Fitting a nanobody to a STAS/SEC14 domain

How does a protein grip a surface where acidic side chains, small polar groups and exposed hydrocarbon lie side by side? Charged and polar groups give up water when they are covered and need partners in return, while greasy patches need a close fit. That is the problem posed by this site, mostly strands and loops, on a STAS/SEC14 domain-containing protein from Flammeovirga.

The target sequence: MNKIYTCNAAVIDVTDFPIVTMTCLSENPTHQDIIEFKALKEKVFDKFDTPFVVIDDSSNIKWISSSARAEYGRLLNEHDKRYQNLLRAYFIVAPNKLMKVILNTMNKIFKREIRQYVYDDIDMARSFAELDSEVIKSISNVS

The starting nanobody: DVQLVESGGGLVQPGGSLRLSCAASESISRFRFMAWYRQGPGEQRELVAVILSNGRIAYADSVKGRFTISRDNAKNMVYLLMSNLRPEDTAVYYCNRNSRGPWGQGTQVTVSS

Backbone model:
């Protein structure tokens, strides 16, 4: 029942499905960290066959190099297309200005197919993710 | 600025047990996670175990079922109980809240007959 997956710089926790939580363990994820994270995310997300939402906790990040940002942009573009039928939205925790600027820049470079919402703290991100997950349940269930 | 001091390492025979300790200079209840990493000879540092602020725990596959991470927020301590140790567990062990450092001195664990 414990459904928590790790690589060196990330944790993916599916215990509360359809709410999936990703946590960055690095203040400065490298290009290699992003490659490993991409592989972990695909291993976990490819198993899902019903709609879900993601809390993306990037609150630990203080800096990302240009090469790591380029790799992350490629990851986002590829994964938007890969998961758009089931992944309803990202609820992103990004309390610092750098991450907000990086995310805004990525959004201008390519059209994001999956909705994203940015919050300063995880409690806000979780609250809104929980509201969206109730929509998933109401669509899937008749009571 | 948080200082982390690892201790409890040593020389142990295969199949043995050790308990590592990590003392923090600040309250650990304020961190999103605490983790143990290790670096073997000529290897890259790798994650061993992580405990999240909500209490959920994850382990690297190589140690799952043999190692147990825990914390004591009142004492600002993080622990790693290592059981059924193998020669491949030989490494310097580090605790941290950032997978990229800065790193303390670590504590050496050597598993050898």

Every structure and binding outcome described here comes from computation, not experiment. Residues are numbered sequentially along each chain, without an antibody numbering scheme. Each round makes one mutation in the best nanobody so far, the incumbent, and is judged against it.

Round one changes tyrosine 59 to glutamine in CDR2, and computed binding goes up. Either side chain only grazes the target's Thr6. Elsewhere, the binder's Arg100 gains a salt bridge to the target's Asp33, which may contribute, though nothing local explains the gain. The Gln59 design becomes the incumbent.

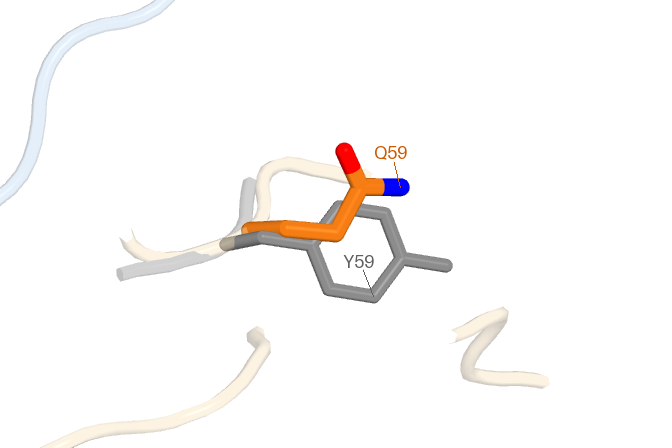
Tyrosine 59 to glutamine, with the old side chain gray and the new one orange; target residues are blue in these close-ups, but none is near enough to appear here. The close-ups each come from a single predicted structure, whose polar contacts are dashed; only those that persist from model to model count as bonds in the text.

Round two takes arginine 97 to tyrosine in CDR3, which is predicted to impair binding severely. The arginine forms a salt bridge with the target's Glu27 and hydrogen bonds with Asn60, despite the like charge of nearby Lys62. With tyrosine, the model cannot place the nanobody reliably, perhaps because a rigid, neutral ring cannot reproduce those links. Arg97 stays.

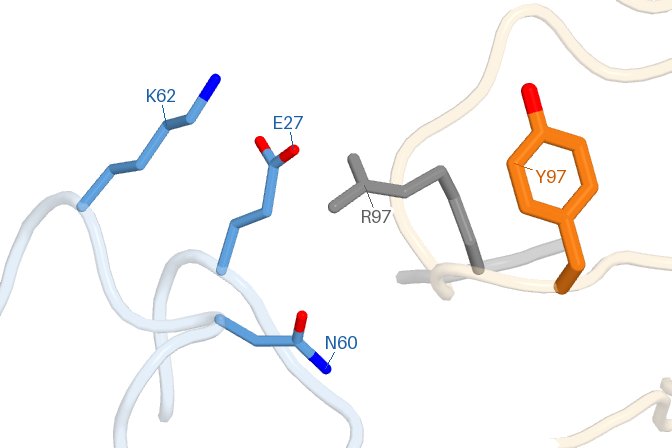
Arginine 97 to tyrosine, with the target's Glu27, Asn60 and Lys62.

In round three, arginine 32 to serine in CDR1 leaves computed binding about level. Arginine pairs with the target's Asp57, hydrogen-bonds to Ser59 and rests against Ile122, whereas serine only skims this area. The binder's Ser99 gains a hydrogen bond to the backbone of the target's Leu25, while some packing by the binder's Leu47 and Arg100 disappears. The salt bridge seems dispensable, but the incumbent stands.

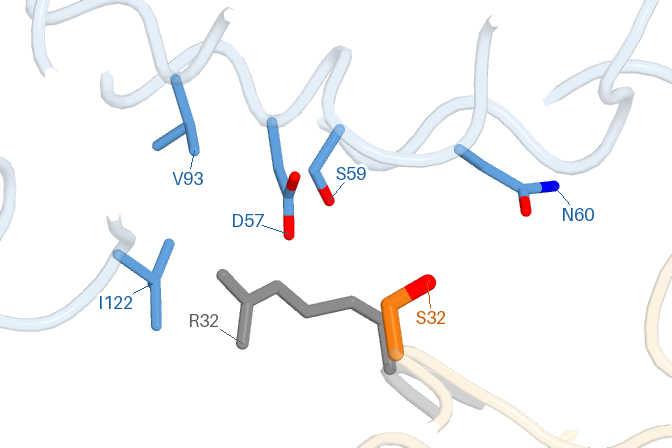
Arginine 32 to serine, near the target's Asp57, Ser59, Asn60 and Ile122.

Round four mutates leucine 52 to arginine in CDR2, and computed binding drops sharply. Leucine lightly brushes the target's Val11 and Asp13. Arginine makes a salt bridge with Asp13, but the binder's Arg56, already paired with that aspartate, loses its packing on the target's Ile4. A second long cation may crowd the first. Leu52 is kept.

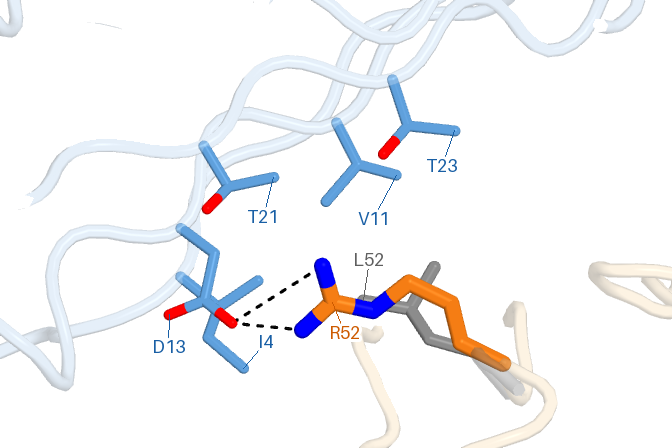
Arginine replacing leucine 52, with the target's Ile4, Val11, Asp13 and Thr23.

Arginine 97 to leucine, in round five, is predicted to impair binding. Leucine cannot make arginine's polar links and scarcely reaches the target's Leu25 and Asn60. The binder's neighboring Asn98 and Ser99 also lose hydrogen bonds to the target backbone, suggesting that Arg97 helps hold the loop in place. The mutation is dropped.

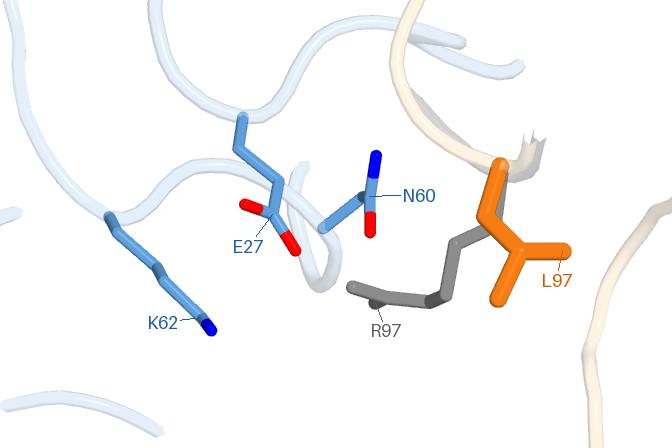
Arginine 97 to leucine, beside the target's Glu27, Asn60 and Lys62.

Round six tries arginine 97 to glutamate, and computed binding falls steeply. No dependable binding arrangement emerges. An acid might complement the target's Lys62, but it would also face Glu27 and, like tyrosine and leucine, lack arginine's hydrogen-bond donors. The incumbent is unchanged.

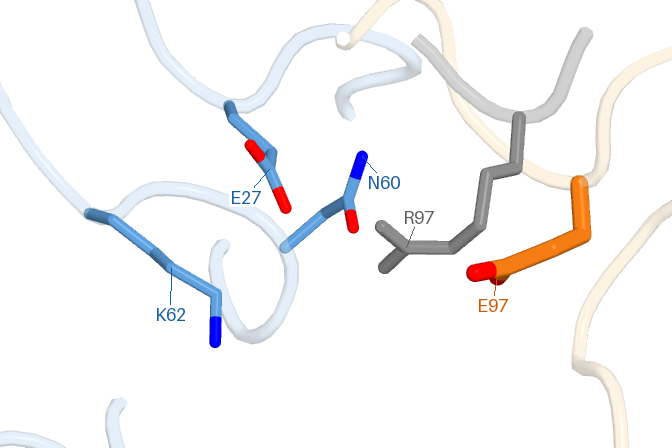
Glutamate replacing arginine 97, with the target's Glu27, Asn60 and Lys62.

With arginine 56 to lysine in CDR2, round seven sends computed binding down. Lysine preserves the salt bridges to the target's Asp13 and Asp16 and hydrogen-bonds to Thr15, but loses arginine's packing against Ile4 and Thr15. The broad, flat guanidinium group apparently offers useful surface as well as charge, so Arg56 remains.

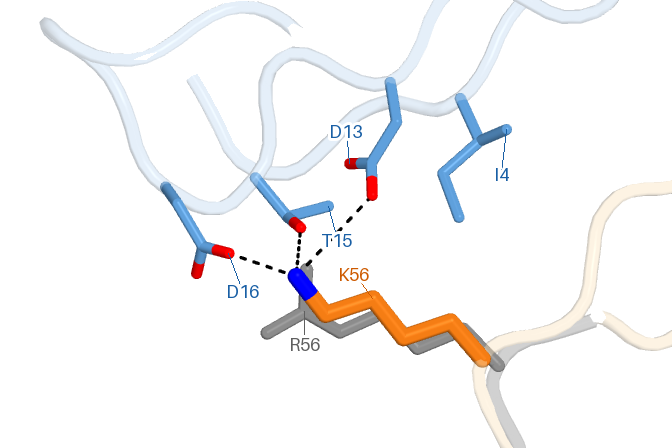
Arginine 56 to lysine, among the target's Ile4, Asp13, Thr15 and Asp16.

Round eight changes arginine 32 to asparagine and is predicted to improve binding. A hydrogen bond to the target's Asp57 replaces the salt bridge and other arginine contacts. The binder's Ser99 gains a bond to the target's Leu25 backbone, but that also happened with serine at position 32, so it cannot be the whole explanation. Asparagine may reach Asp57 better than serine, with less flexibility to surrender than arginine. Asn32 joins Gln59 in the incumbent.

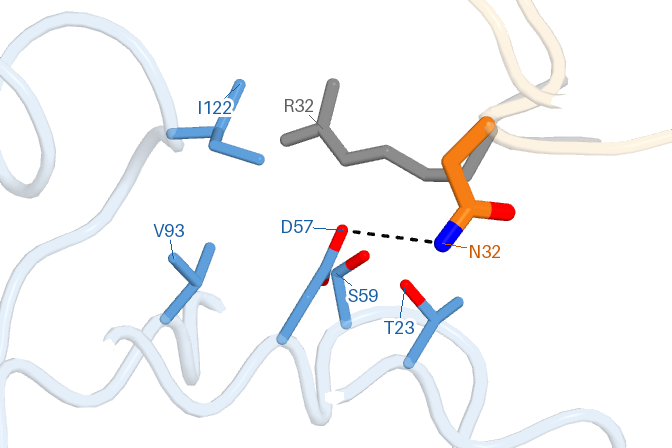
Arginine 32 to asparagine, with the target's Asp57, Ser59 and Ile122.

Asparagine 54 to proline in CDR2 is round nine, and computed binding goes down a long way. Asparagine only grazes the target's Asp13, and proline has no lasting contact. The interface shifts: the binder's Tyr37 and Arg45 gain hydrogen bonds to the target's Asn8, while its Ser99 loses a bond to the Leu25 backbone and its Arg100 lets go of Asp33. Proline's constrained backbone may distort the loop. Asn54 stays.

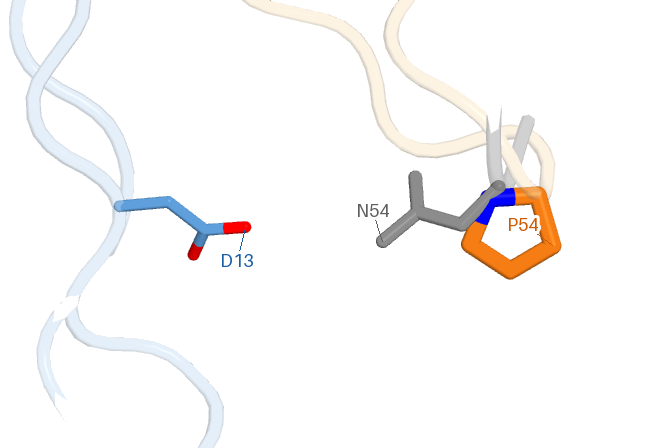
Asparagine 54 to proline, near the target's Asp13.

Round ten, asparagine 98 to serine in CDR3, is predicted to impair binding badly. Asparagine hydrogen-bonds to both the side chain and backbone of the target's Glu27. Serine still lies against that residue but makes neither bond, probably because it is too short. The incumbent holds.

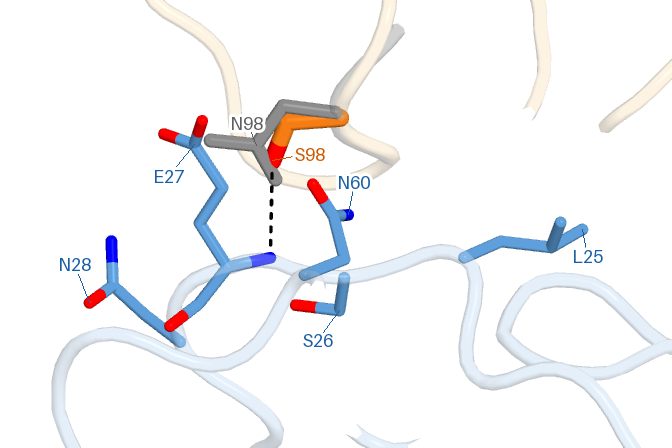
Asparagine 98 to serine, with the target's Leu25, Ser26, Glu27 and Asn28.

In round eleven, alanine 58 to arginine in CDR2 lowers computed binding greatly. Alanine sits against the target's Ile4. Arginine keeps that contact, bonds to the Ile4 backbone and reaches Thr6, yet the binder's framework Leu47 comes off the target's Leu25. The added bulk may prop the surfaces apart. Ala58 is retained.

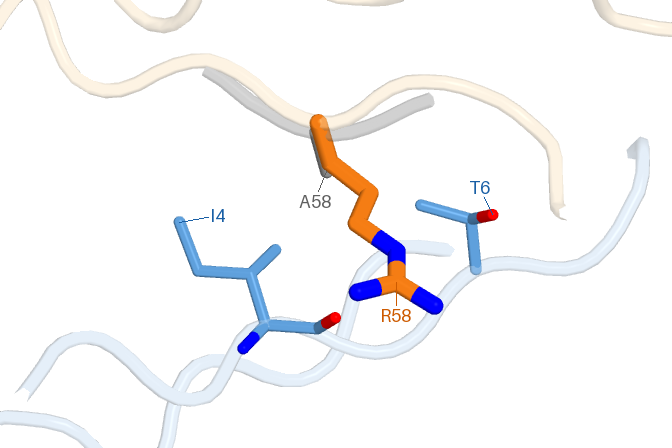
Alanine 58 to arginine, against the target's Ile4 and Thr6.

Round twelve turns phenylalanine 33 to tryptophan in CDR1, with a large fall in computed binding. Phenylalanine rests on the target's Leu25, while the tryptophan variant finds no convincing placement. The larger ring may not fit, and the mutation is discarded.

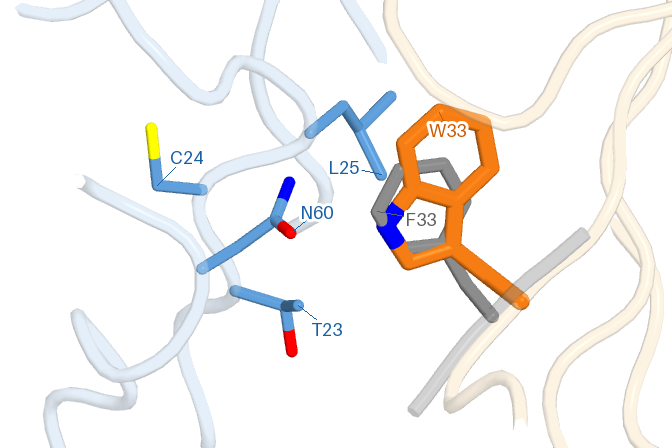
Phenylalanine 33 to tryptophan, with the target's Thr23, Cys24, Leu25 and Asn60.

Serine 99 to asparagine in CDR3, round thirteen, raises computed binding. The backbone-to-backbone hydrogen bond with the target's Leu25 survives, though serine's other contacts there go. In exchange, asparagine nestles against Asn8 and Ser26 and hydrogen-bonds to the Asn8 backbone, Ser26 and Asp33. An amide both donates and accepts hydrogen bonds, which plausibly suits this polar corner. The binder's Phe33 also gains packing on the target's Asn60, and its Arg97 is no longer close to the target's Lys62. Asn99 enters the incumbent.

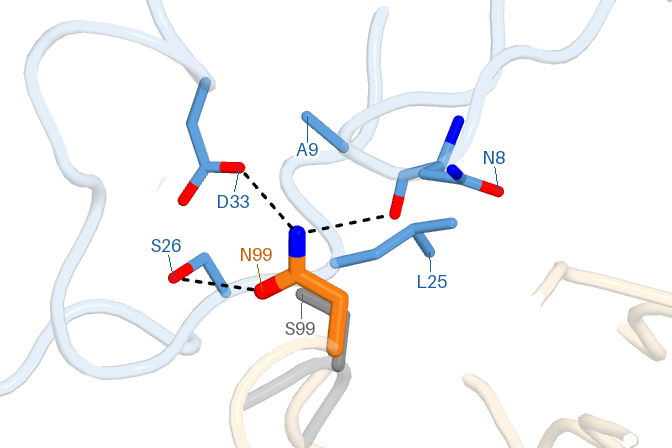
Serine 99 to asparagine, among the target's Asn8, Leu25, Ser26 and Asp33.

Round fourteen takes phenylalanine 33 to leucine, which is predicted to impair binding heavily. The ring now lies against the target's Leu25 and Asn60, and without it the model settles on no trustworthy complex. Taken with tryptophan, this suggests that shape matters beyond greasiness. Phe33 stays.

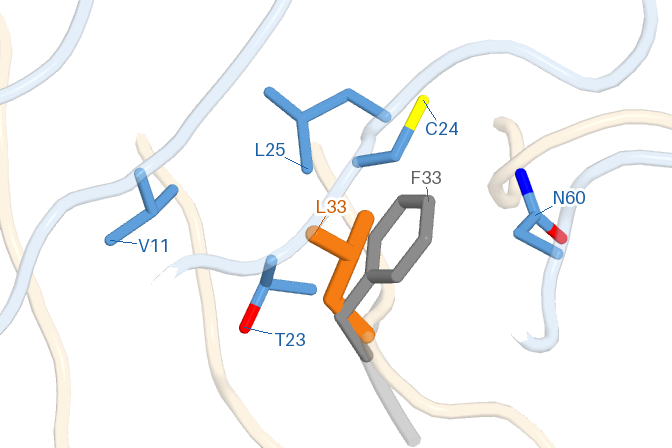
Phenylalanine 33 to leucine, overlaid on the earlier design's pose, with the target's Val11, Thr23, Leu25 and Asn60.

Isoleucine 57 to valine in CDR2, round fifteen, makes no appreciable difference to computed binding. Both side chains only brush the target's Ile4, so the missing carbon probably matters little. The incumbent keeps isoleucine.

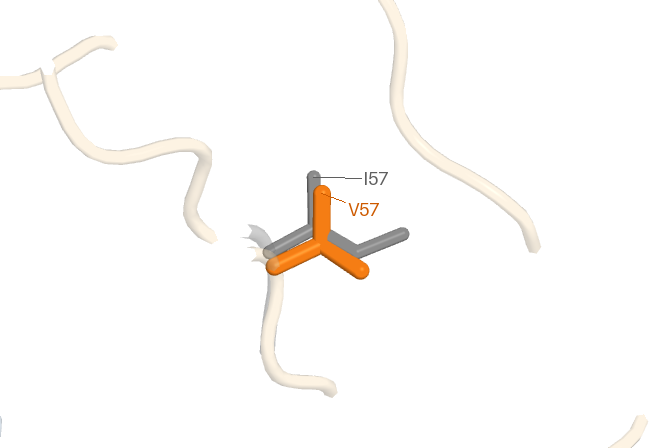
Isoleucine 57 to valine, with no target residue near enough to draw.

Round sixteen changes leucine 52 to alanine, and computed binding plunges. Leucine makes only glancing contact with the target's Val11, Asp13 and Thr23, yet the alanine variant cannot be positioned reliably. Those contacts hardly explain the loss. Since arginine also fared poorly, leucine may fill just the right space or support its own loop. It is retained.

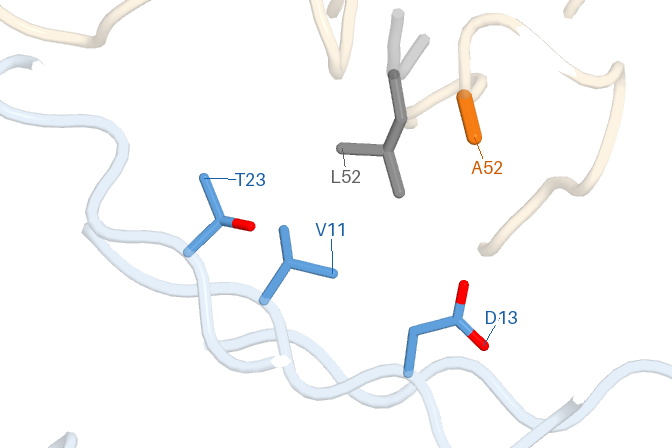
Leucine 52 to alanine, with the target's Val11, Asp13 and Thr23.

The best design carries tyrosine 59 to glutamine, arginine 32 to asparagine and serine 99 to asparagine. It is predicted to bind far better than the starting nanobody, with a confidently modelled interface.

Its sequence: DVQLVESGGGLVQPGGSLRLSCAASESISRFNFMAWYRQGPGEQRELVAVILSNGRIAQADSVKGRFTISRDNAKNMVYLLMSNLRPEDTAVYYCNRNNRGPWGQGTQVTVSS

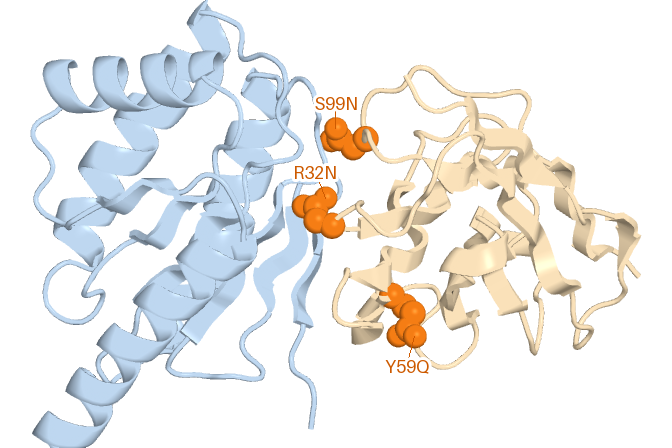
The final complex, with the target pale blue, the binder pale orange and the side chains that differ from the start as orange spheres.

For this target, the predictions favor a fitted hydrophobic patch accompanied by well-placed polar groups. The binder's Phe33 covers the target's Leu25, joined by Leu47 and Val50, which were not varied. Nearby, the binder does best with leucine at 52 and a small alanine at 58, against the target's Ile4. Arginine is preferred at binder position 56, facing Asp13 and Asp16, and at 97, where the final model retains its bonds to Asn60 but not the Glu27 salt bridge. Asparagines suit binder positions 32, 98 and 99, meeting the target's Asp57 and Ser59, its Glu27, and its Asn8, Ser26 and Asp33, respectively. The binder's Arg100, also unvaried, pairs with Asp33, and glutamine is favored over tyrosine at the peripheral position 59.

The predictions argue against resizing the binder's Phe33, shortening Leu52 or Asn98, replacing Arg56 or Arg97, and putting proline at 54. They also discourage new arginines at 52 and 58: even on an acidic surface, an added salt bridge or hydrogen bond can come at the expense of the surrounding fit.